# Side-chain requirements at a nanobody–toxin interface

## The starting complex

The starting design was a 124-residue nanobody modelled against a type II toxin-antitoxin system RelE/ParE family toxin from Gordonibacter urolithinfaciens. All structures and effects on binding described here were computed, and none was measured.

Target sequence: MPKVIISEEFVEATAEVYSERVFNDLYRLVEMLEALPELGSTELPYAIKKRFGKDCRKIVIAPFDILYRYDKVEDTVYVAALIHQRRVH

Starting nanobody: QVQLQESGGGLVQAGGSLRLSCATSTHIPDNTGMAWFRQAPGKEREFVAVLFLSSGKTDYANSVKNRFTISRDNAKNTVYLQMNSLKPEDTAVYYCAAFDTNNVYISELLGDNWGQGTQVTVSS

Predicted structure:
């Protein structure tokens, strides 16, 4: 079962989350990634792959995108960013 | 939205087998993942198995690996969960879900608007 590591940047971004539903979905996302780390879509813009790595994956918890990567060698998920879909710049 | 109907549950002795079915009412695009989840009383829904239709890739929760197999029957637009070596811990309502593999929304995987599911009860 992979470890899930949450970046400080991600934690800081959650300060702008006021929805109980979004918080509940974030908690369940961590559980989902422990079970299925390769769930997230790899269909990402090239600019995102350059910034976060070519192995970056995305899962949506509307109105946010959650960016993460999975290191198969270390069996570790790195949750990198929580990005409001309207603030993608 | 794809409408899904689960069936094939029942009462079975520990060590027994069941095959669950997830029938779809509409054509399913190749960029679809088909997943099984389960929920025991008083617990959160948990992931069981997934089949990615385009690649044929499958994956399983650790608790069911080597005991459960997800598969597809293209002729019937049906996805199956073959459950072998069943344990009392497998007792739950089982749900199937479909999601867009190019844009994965967590609400499609853990949403509360899934169907009635199919009950699996494993006696000791």
């Amino acid at each position: 079962m992979p470890k899930v590591i949450i970046s400080e940047e991600f934690v800081e971004a959650t300060a702008e989350v006021y929805s109980e539903r979004v918080f509940n979905d974030l908690y369940r996302l961590v559980e989902m990634l422990e079970a299925l780390p390769e769930l997230g879509s790899t269909e990402l813009p090239y600019a995102i792959k350059k910034r976060f790595g070519k192995d970056c994956r995305k899962i949506v918890i509307a109105p946010f995108d959650i960016l993460y990567r999975y290191d198969k060698v270390e069996d570790t998920v790195y949750v990198a960013a929580l990005i409001h879909q309207r603030r993608v710049h | 939205q794809v409408q899904l109907q689960e069936s094939g549950g029942g009462l079975v002795q520990a060590g027994g087998s069941l095959r669950l079915s997830c029938a779809t009412s509409t054509h399913i695009p190749d960029n679809t993942g088909m997943a099984w989840f389960r929920q025991a009383p008083g617990k959160e829904r948990e992931f069981v198995a997934v089949l990615f239709l385009s690649s044929g890739k499958t994956d399983y929760a650790n608790s069911v690996k080597n005991r459960f197999t997800i598969s597809r029957d293209n002729a019937k637009n049906t996805v199956y969960l073959q459950m072998n070596s069943l344990k009392p811990e497998d007792t739950a309502v089982y749900y199937c879900a479909a999601f867009d593999t190019n844009n994965v929304y967590i609400s499609e995987l853990l949403g509360d608007n899934w169907g009635q599911g199919t009950q699996v009860t494993v006696s000791s």

Residues are numbered sequentially along each chain, not by an antibody scheme. The nanobody's CDR3 lay along a target strand, where V104 and I106 formed backbone-to-backbone hydrogen bonds with target V60. Nearby, binder F99 rested on target L39, and binder L110 on target R28. Framework residues F37 and F47, with V50 and D59 of CDR2, covered a patch formed by target M32, A35 and L36. Salt bridges joined binder E44 to target R28 and binder K57 to target E38.

## CDR3 along the target strand

Step 1 introduced I106L, which was predicted to be beneficial. The isoleucine had lain between a target helix (D25 and L29) and the target strand (I59 and I61). Leucine exchanged the contact with I59 for one with target M32 and kept the rest, including the backbone pairing. Because leucine branches farther from the backbone, it may have fitted this largely hydrophobic site more comfortably. The variant became the running best.

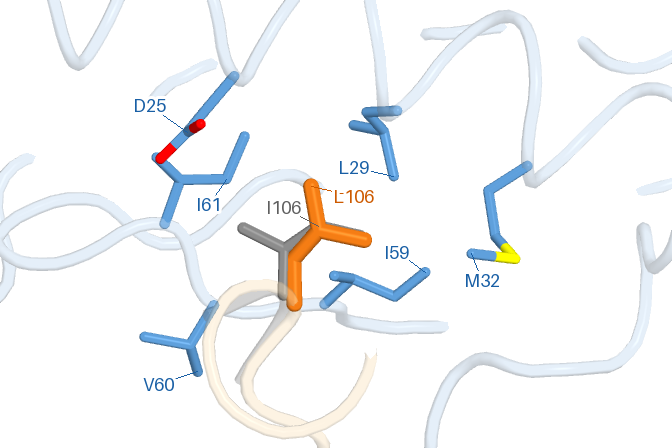
I106L beside target D25, L29, M32, I59, V60 and I61, with the old side chain in gray, the new one in orange and target residues in blue. Only one of the repeated predictions is pictured each time, with dashes for its possible hydrogen bonds; a bond that most other predictions lack is treated as absent in the text.

With V104W in step 2, predicted affinity decreased sharply. Valine had touched target L39 and S41 while its backbone paired with the strand. The variant could not be placed reliably, so its contacts were unknown, but the indole ring was plausibly too bulky for the space. V104 was retained.

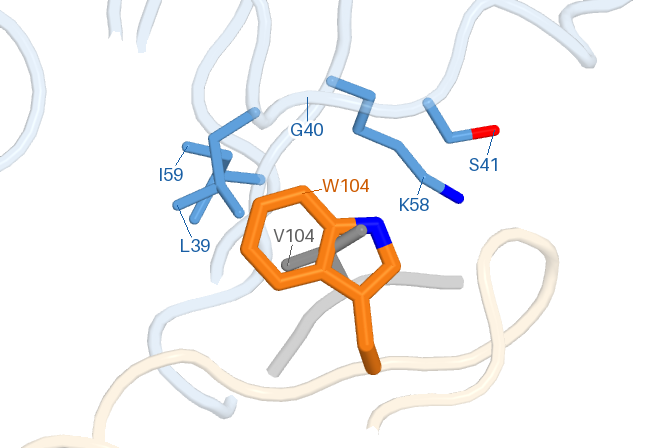
V104W, laid onto the earlier design's pose, with target L39, G40, S41, K58 and I59.

In step 3, Y105D gave a better predicted binder. Aspartate lay against target V60, as tyrosine had, and the differences arose elsewhere. Binder S107 gained hydrogen bonds to target R21 and D25, and binder D59 no longer sat close to the like-charged target E38, although binder F47 lost target A35 and binder L106 lost target D25. The smaller residue may have let the loop settle into a better position for hydrogen bonding. Y105D was carried forward alongside I106L.

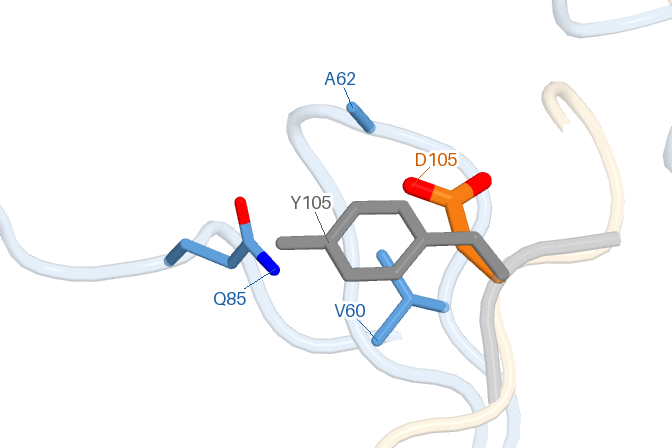
Y105D with target V60, A62 and Q85.

Step 4, the reversion L106I, was predicted to bind worse than the running best. Isoleucine again touched target D25 and I59 but gave up target M32. This agreed with step 1 in suggesting that the site distinguished between side chains of equal size by their shape. Leucine stayed.

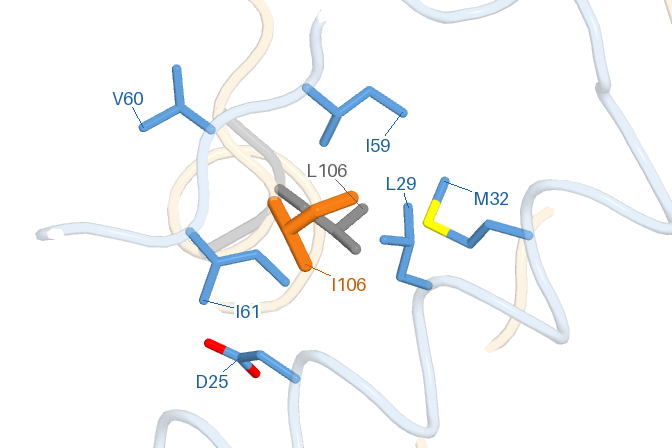
L106I among target D25, L29, M32, I59, V60 and I61.

D105W, in step 5, was predicted to be strongly deleterious. Tryptophan kept the contact with target V60 and reached target A62, yet the hydrogen bonds from binder S107 to target R21 and D25 disappeared. Those bonds were thus absent with either aromatic residue at position 105, suggesting that a large ring shifted the loop at a cost that extra packing could not repay. The mutation was discarded.

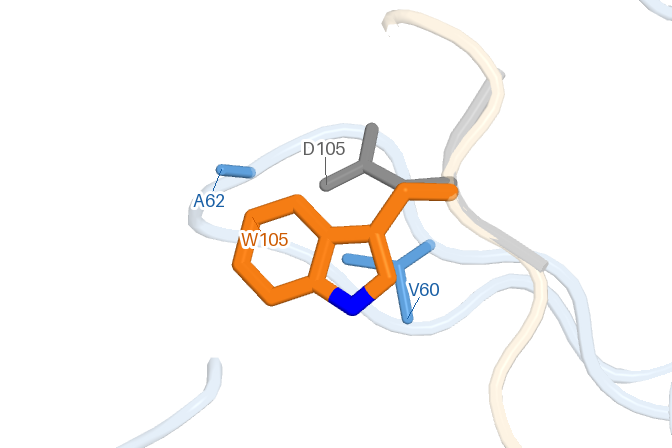
D105W next to target V60 and A62.

## CDR3 between the target's loop and helix

Step 6 made N102E, a mutation predicted to be neutral. Like asparagine, glutamate formed a backbone hydrogen bond with target S41 and lay against target E43. It also brought a negative charge close to E43, a repulsion that solvent may have screened. The running best kept N102.

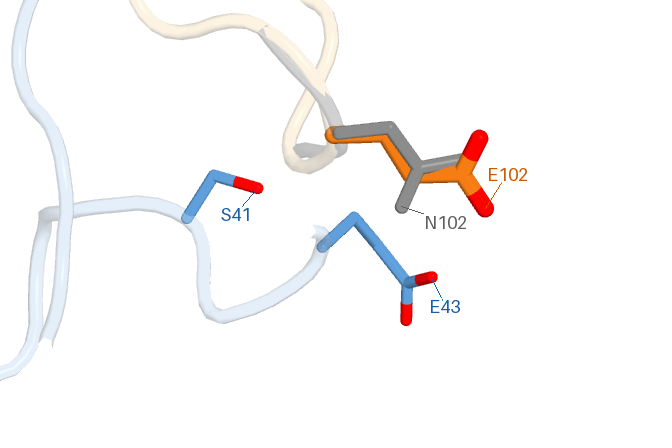
N102E with target S41 and E43.

The L106Q variant of step 7 was a far poorer predicted binder. Leucine had nestled against target L29, M32 and I61, whereas the glutamine variant yielded no dependable binding mode. A polar amide would probably have paid to shed water among these nonpolar side chains without finding hydrogen-bond partners in return. It was not adopted.

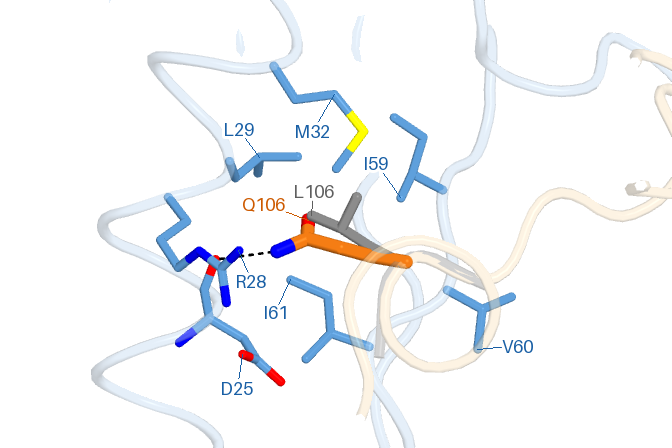
L106Q with target D25, R28, L29, M32, I59, V60 and I61.

Step 8 combined F99Y+L106V, and predicted affinity decreased greatly. Tyrosine preserved the contact of phenylalanine with target L39. The shorter valine kept target M32 and I61 but traded L29 for D25, and binder S107 lost its hydrogen bonds to the helix. Poorer filling at position 106 was one plausible cause and the added hydroxyl at 99 another, but neither mutation was tested alone. Both were dropped.

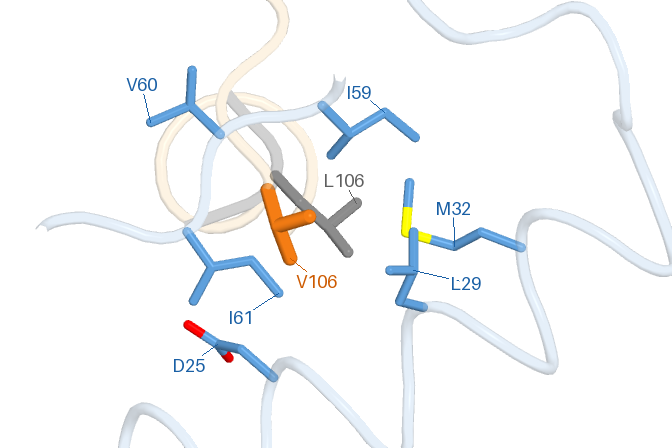
L106V among target D25, L29, M32, I59, V60 and I61.

In step 9, F99L was predicted to be very harmful. The phenyl ring had rested on target L39, and with leucine in its place the complex could not be modelled with confidence. Hydrophobicity alone therefore seemed insufficient, and the ring may have supplied reach or supported the shape of CDR3. F99 remained.

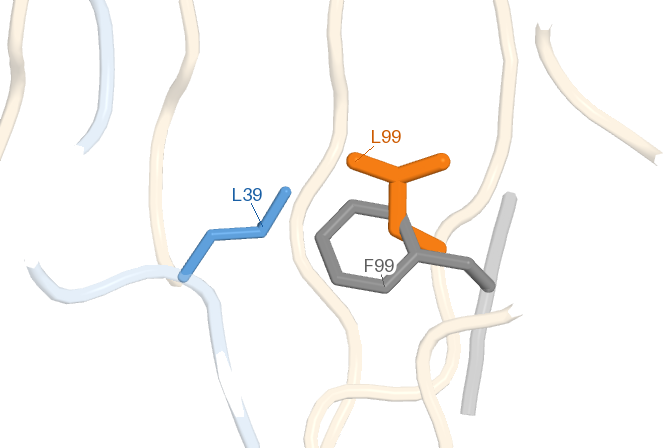
F99L beside target L39.

## CDR2 and the C-terminal side of CDR3

The F52W+D112P variant of step 10 was predicted to bind better. Position 52 in CDR2 only grazed target E38 with either ring, and position 112 in CDR3 made no persistent target contact before or after. Elsewhere, binder E44 added packing against target R28, and binder F47 regained target A35. Proline may have stiffened CDR3, but the direct contacts did not explain the gain, and neither mutation could be credited separately. Both entered the running best.

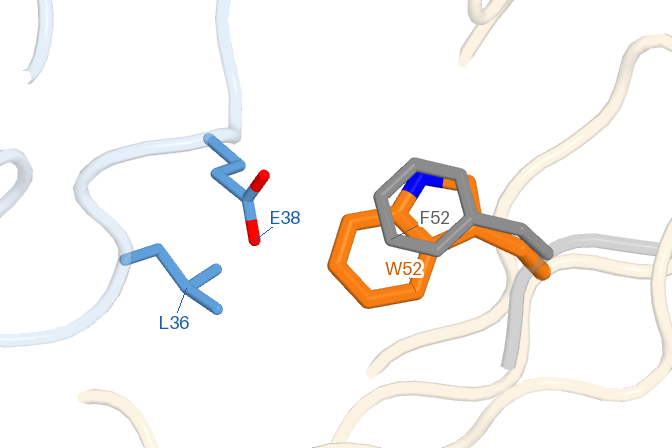
F52W with target L36 and E38.

Step 11 paired W52N+S107N and was predicted to be highly deleterious. N52 lost the glancing contact with target E38, while N107 kept serine's hydrogen bond to target R21 but not that to D25. The packing of binder E44 against target R28 also went. Serine's short hydroxyl side chain may have been better placed to bridge the helix residues, although removal of the ring at 52 could equally have mattered. The pair was rejected.

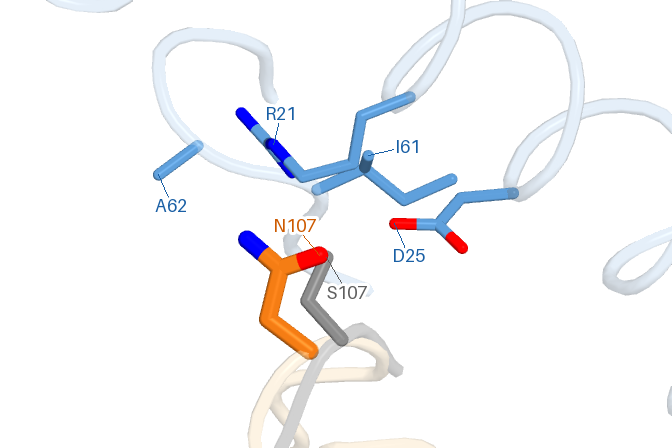
S107N with target R21, D25, I61 and A62.

After L110S in step 12, the design was predicted to bind much worse. Leucine had covered target R28 and M32, and serine replaced this packing with a hydrogen bond to target D25. Binder T101 gained a backbone hydrogen bond with target S41, but binder R45 lost one with target R28, and binder S107 lost its bonds to the helix. The new polar contacts apparently could not replace a nonpolar side chain lying against methionine and the long arm of arginine. L110 was kept.

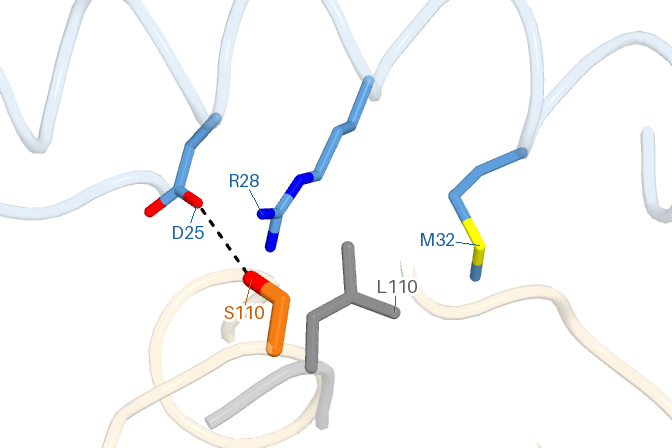
L110S facing target D25, R28 and M32.

## Positions across the three CDRs

Step 13 placed I28A in the binder's CDR1 and was predicted to be harmless. Neither residue made lasting contact with the target, which probably explained the indifference. The running best was unchanged.

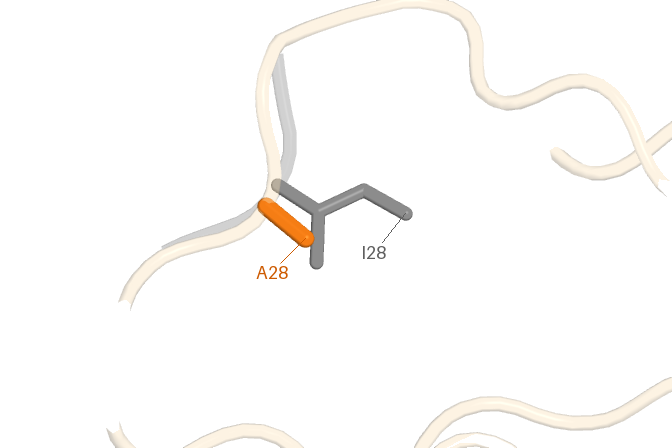
I28A in the binder, with no target residue near enough to be drawn.

N102Y, in step 14, left predicted affinity about the same. Tyrosine retained the backbone hydrogen bond with target S41 and the contact with target E43. Asparagine, glutamate and tyrosine had now behaved alike, suggesting that side-chain identity mattered little here. N102 again stayed.

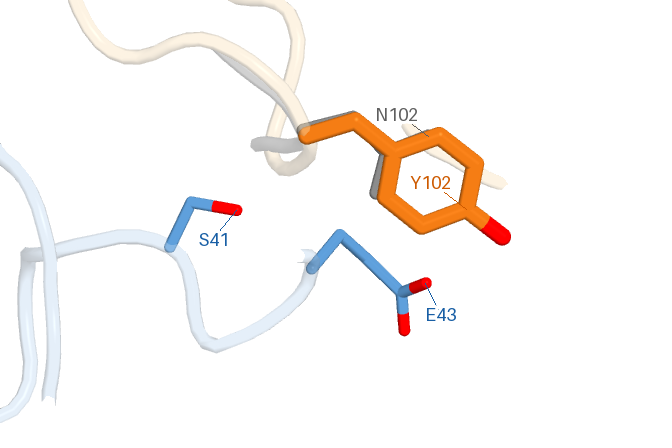
N102Y with target S41 and E43.

In step 15, F99V+N103R produced a poorer predicted binder. Valine scarcely reached target L39, and binder V50 lost contact with target L36. Arginine lay against target V60, where asparagine had only brushed target S41, K58 and V60. Loss of the ring was a plausible cause, given step 9, but the effect of arginine was not isolated. Neither mutation was kept.

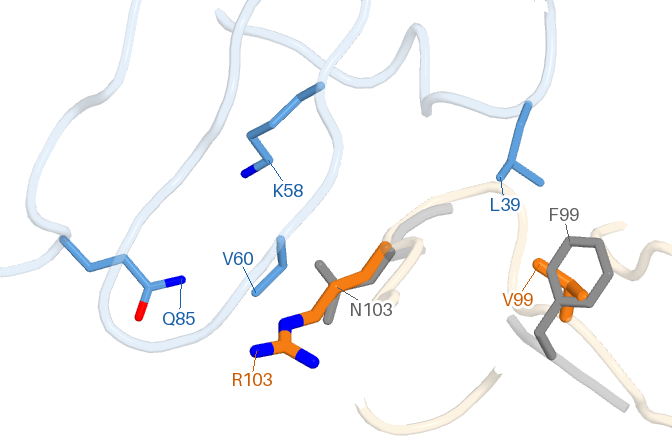
F99V+N103R with target L39, K58, V60 and Q85.

Step 16, D59G in the binder's CDR2, was predicted to be harmful. Aspartate had leaned on target L36, which glycine hardly touched. Binder F47 also lost target A35, and binder R45 lost its backbone hydrogen bond with target R28. Removing the side chain may have both reduced packing and loosened the local backbone. D59 was retained.

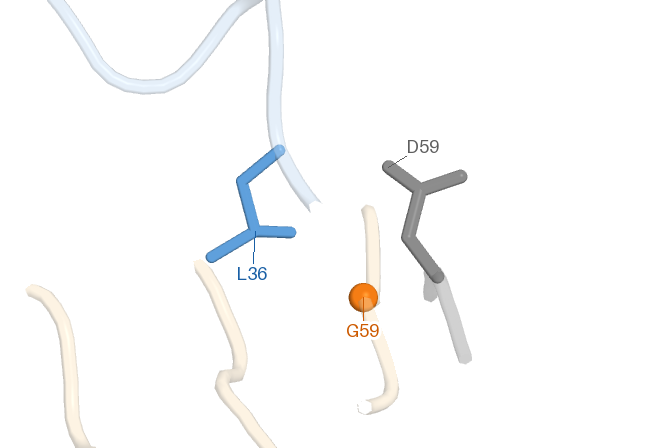
D59G beside target L36.

## The interface as a whole

The best design overall carried F52W+Y105D+I106L+D112P. It was predicted to bind far better than the starting nanobody, with moderate confidence in the modelled interface.

Final nanobody: QVQLQESGGGLVQAGGSLRLSCATSTHIPDNTGMAWFRQAPGKEREFVAVLWLSSGKTDYANSVKNRFTISRDNAKNTVYLQMNSLKPEDTAVYYCAAFDTNNVDLSELLGPNWGQGTQVTVSS

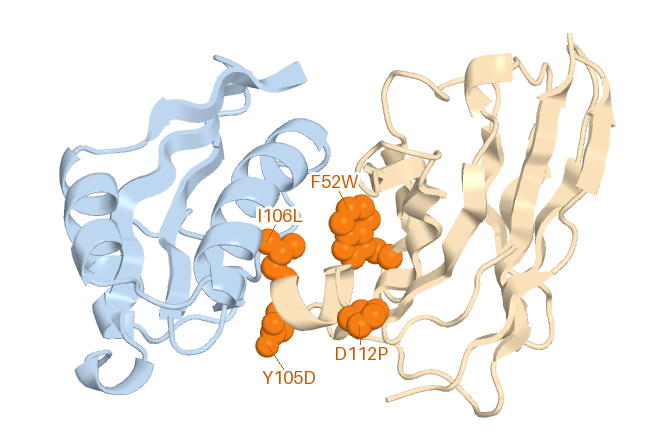
The whole final complex, with the target in pale blue, the binder in pale orange and side chains that differ from the start as orange spheres.

The predictions favored a CDR3 that paired its backbone with target V60 and set well-fitted nonpolar side chains around that pairing. These were leucine at 106 against target L29, M32 and I61, leucine at 110 over target R28 and M32, and phenylalanine at 99 and a compact valine at 104 on target L39. They also favored aspartate over an aromatic residue at 105, with serine at 107 bridging target R21 and D25, and a side chain at binder position 59 that reached target L36. W52 and P112 were supported as a pair, while binder positions 28 and 102 tolerated the substitutions tried. The changes to avoid, by these predictions, were large rings at 104 or 105, polar residues at 106 or 110, β-branching at 106, glycine at 59 and loss of the aromatic ring at 99.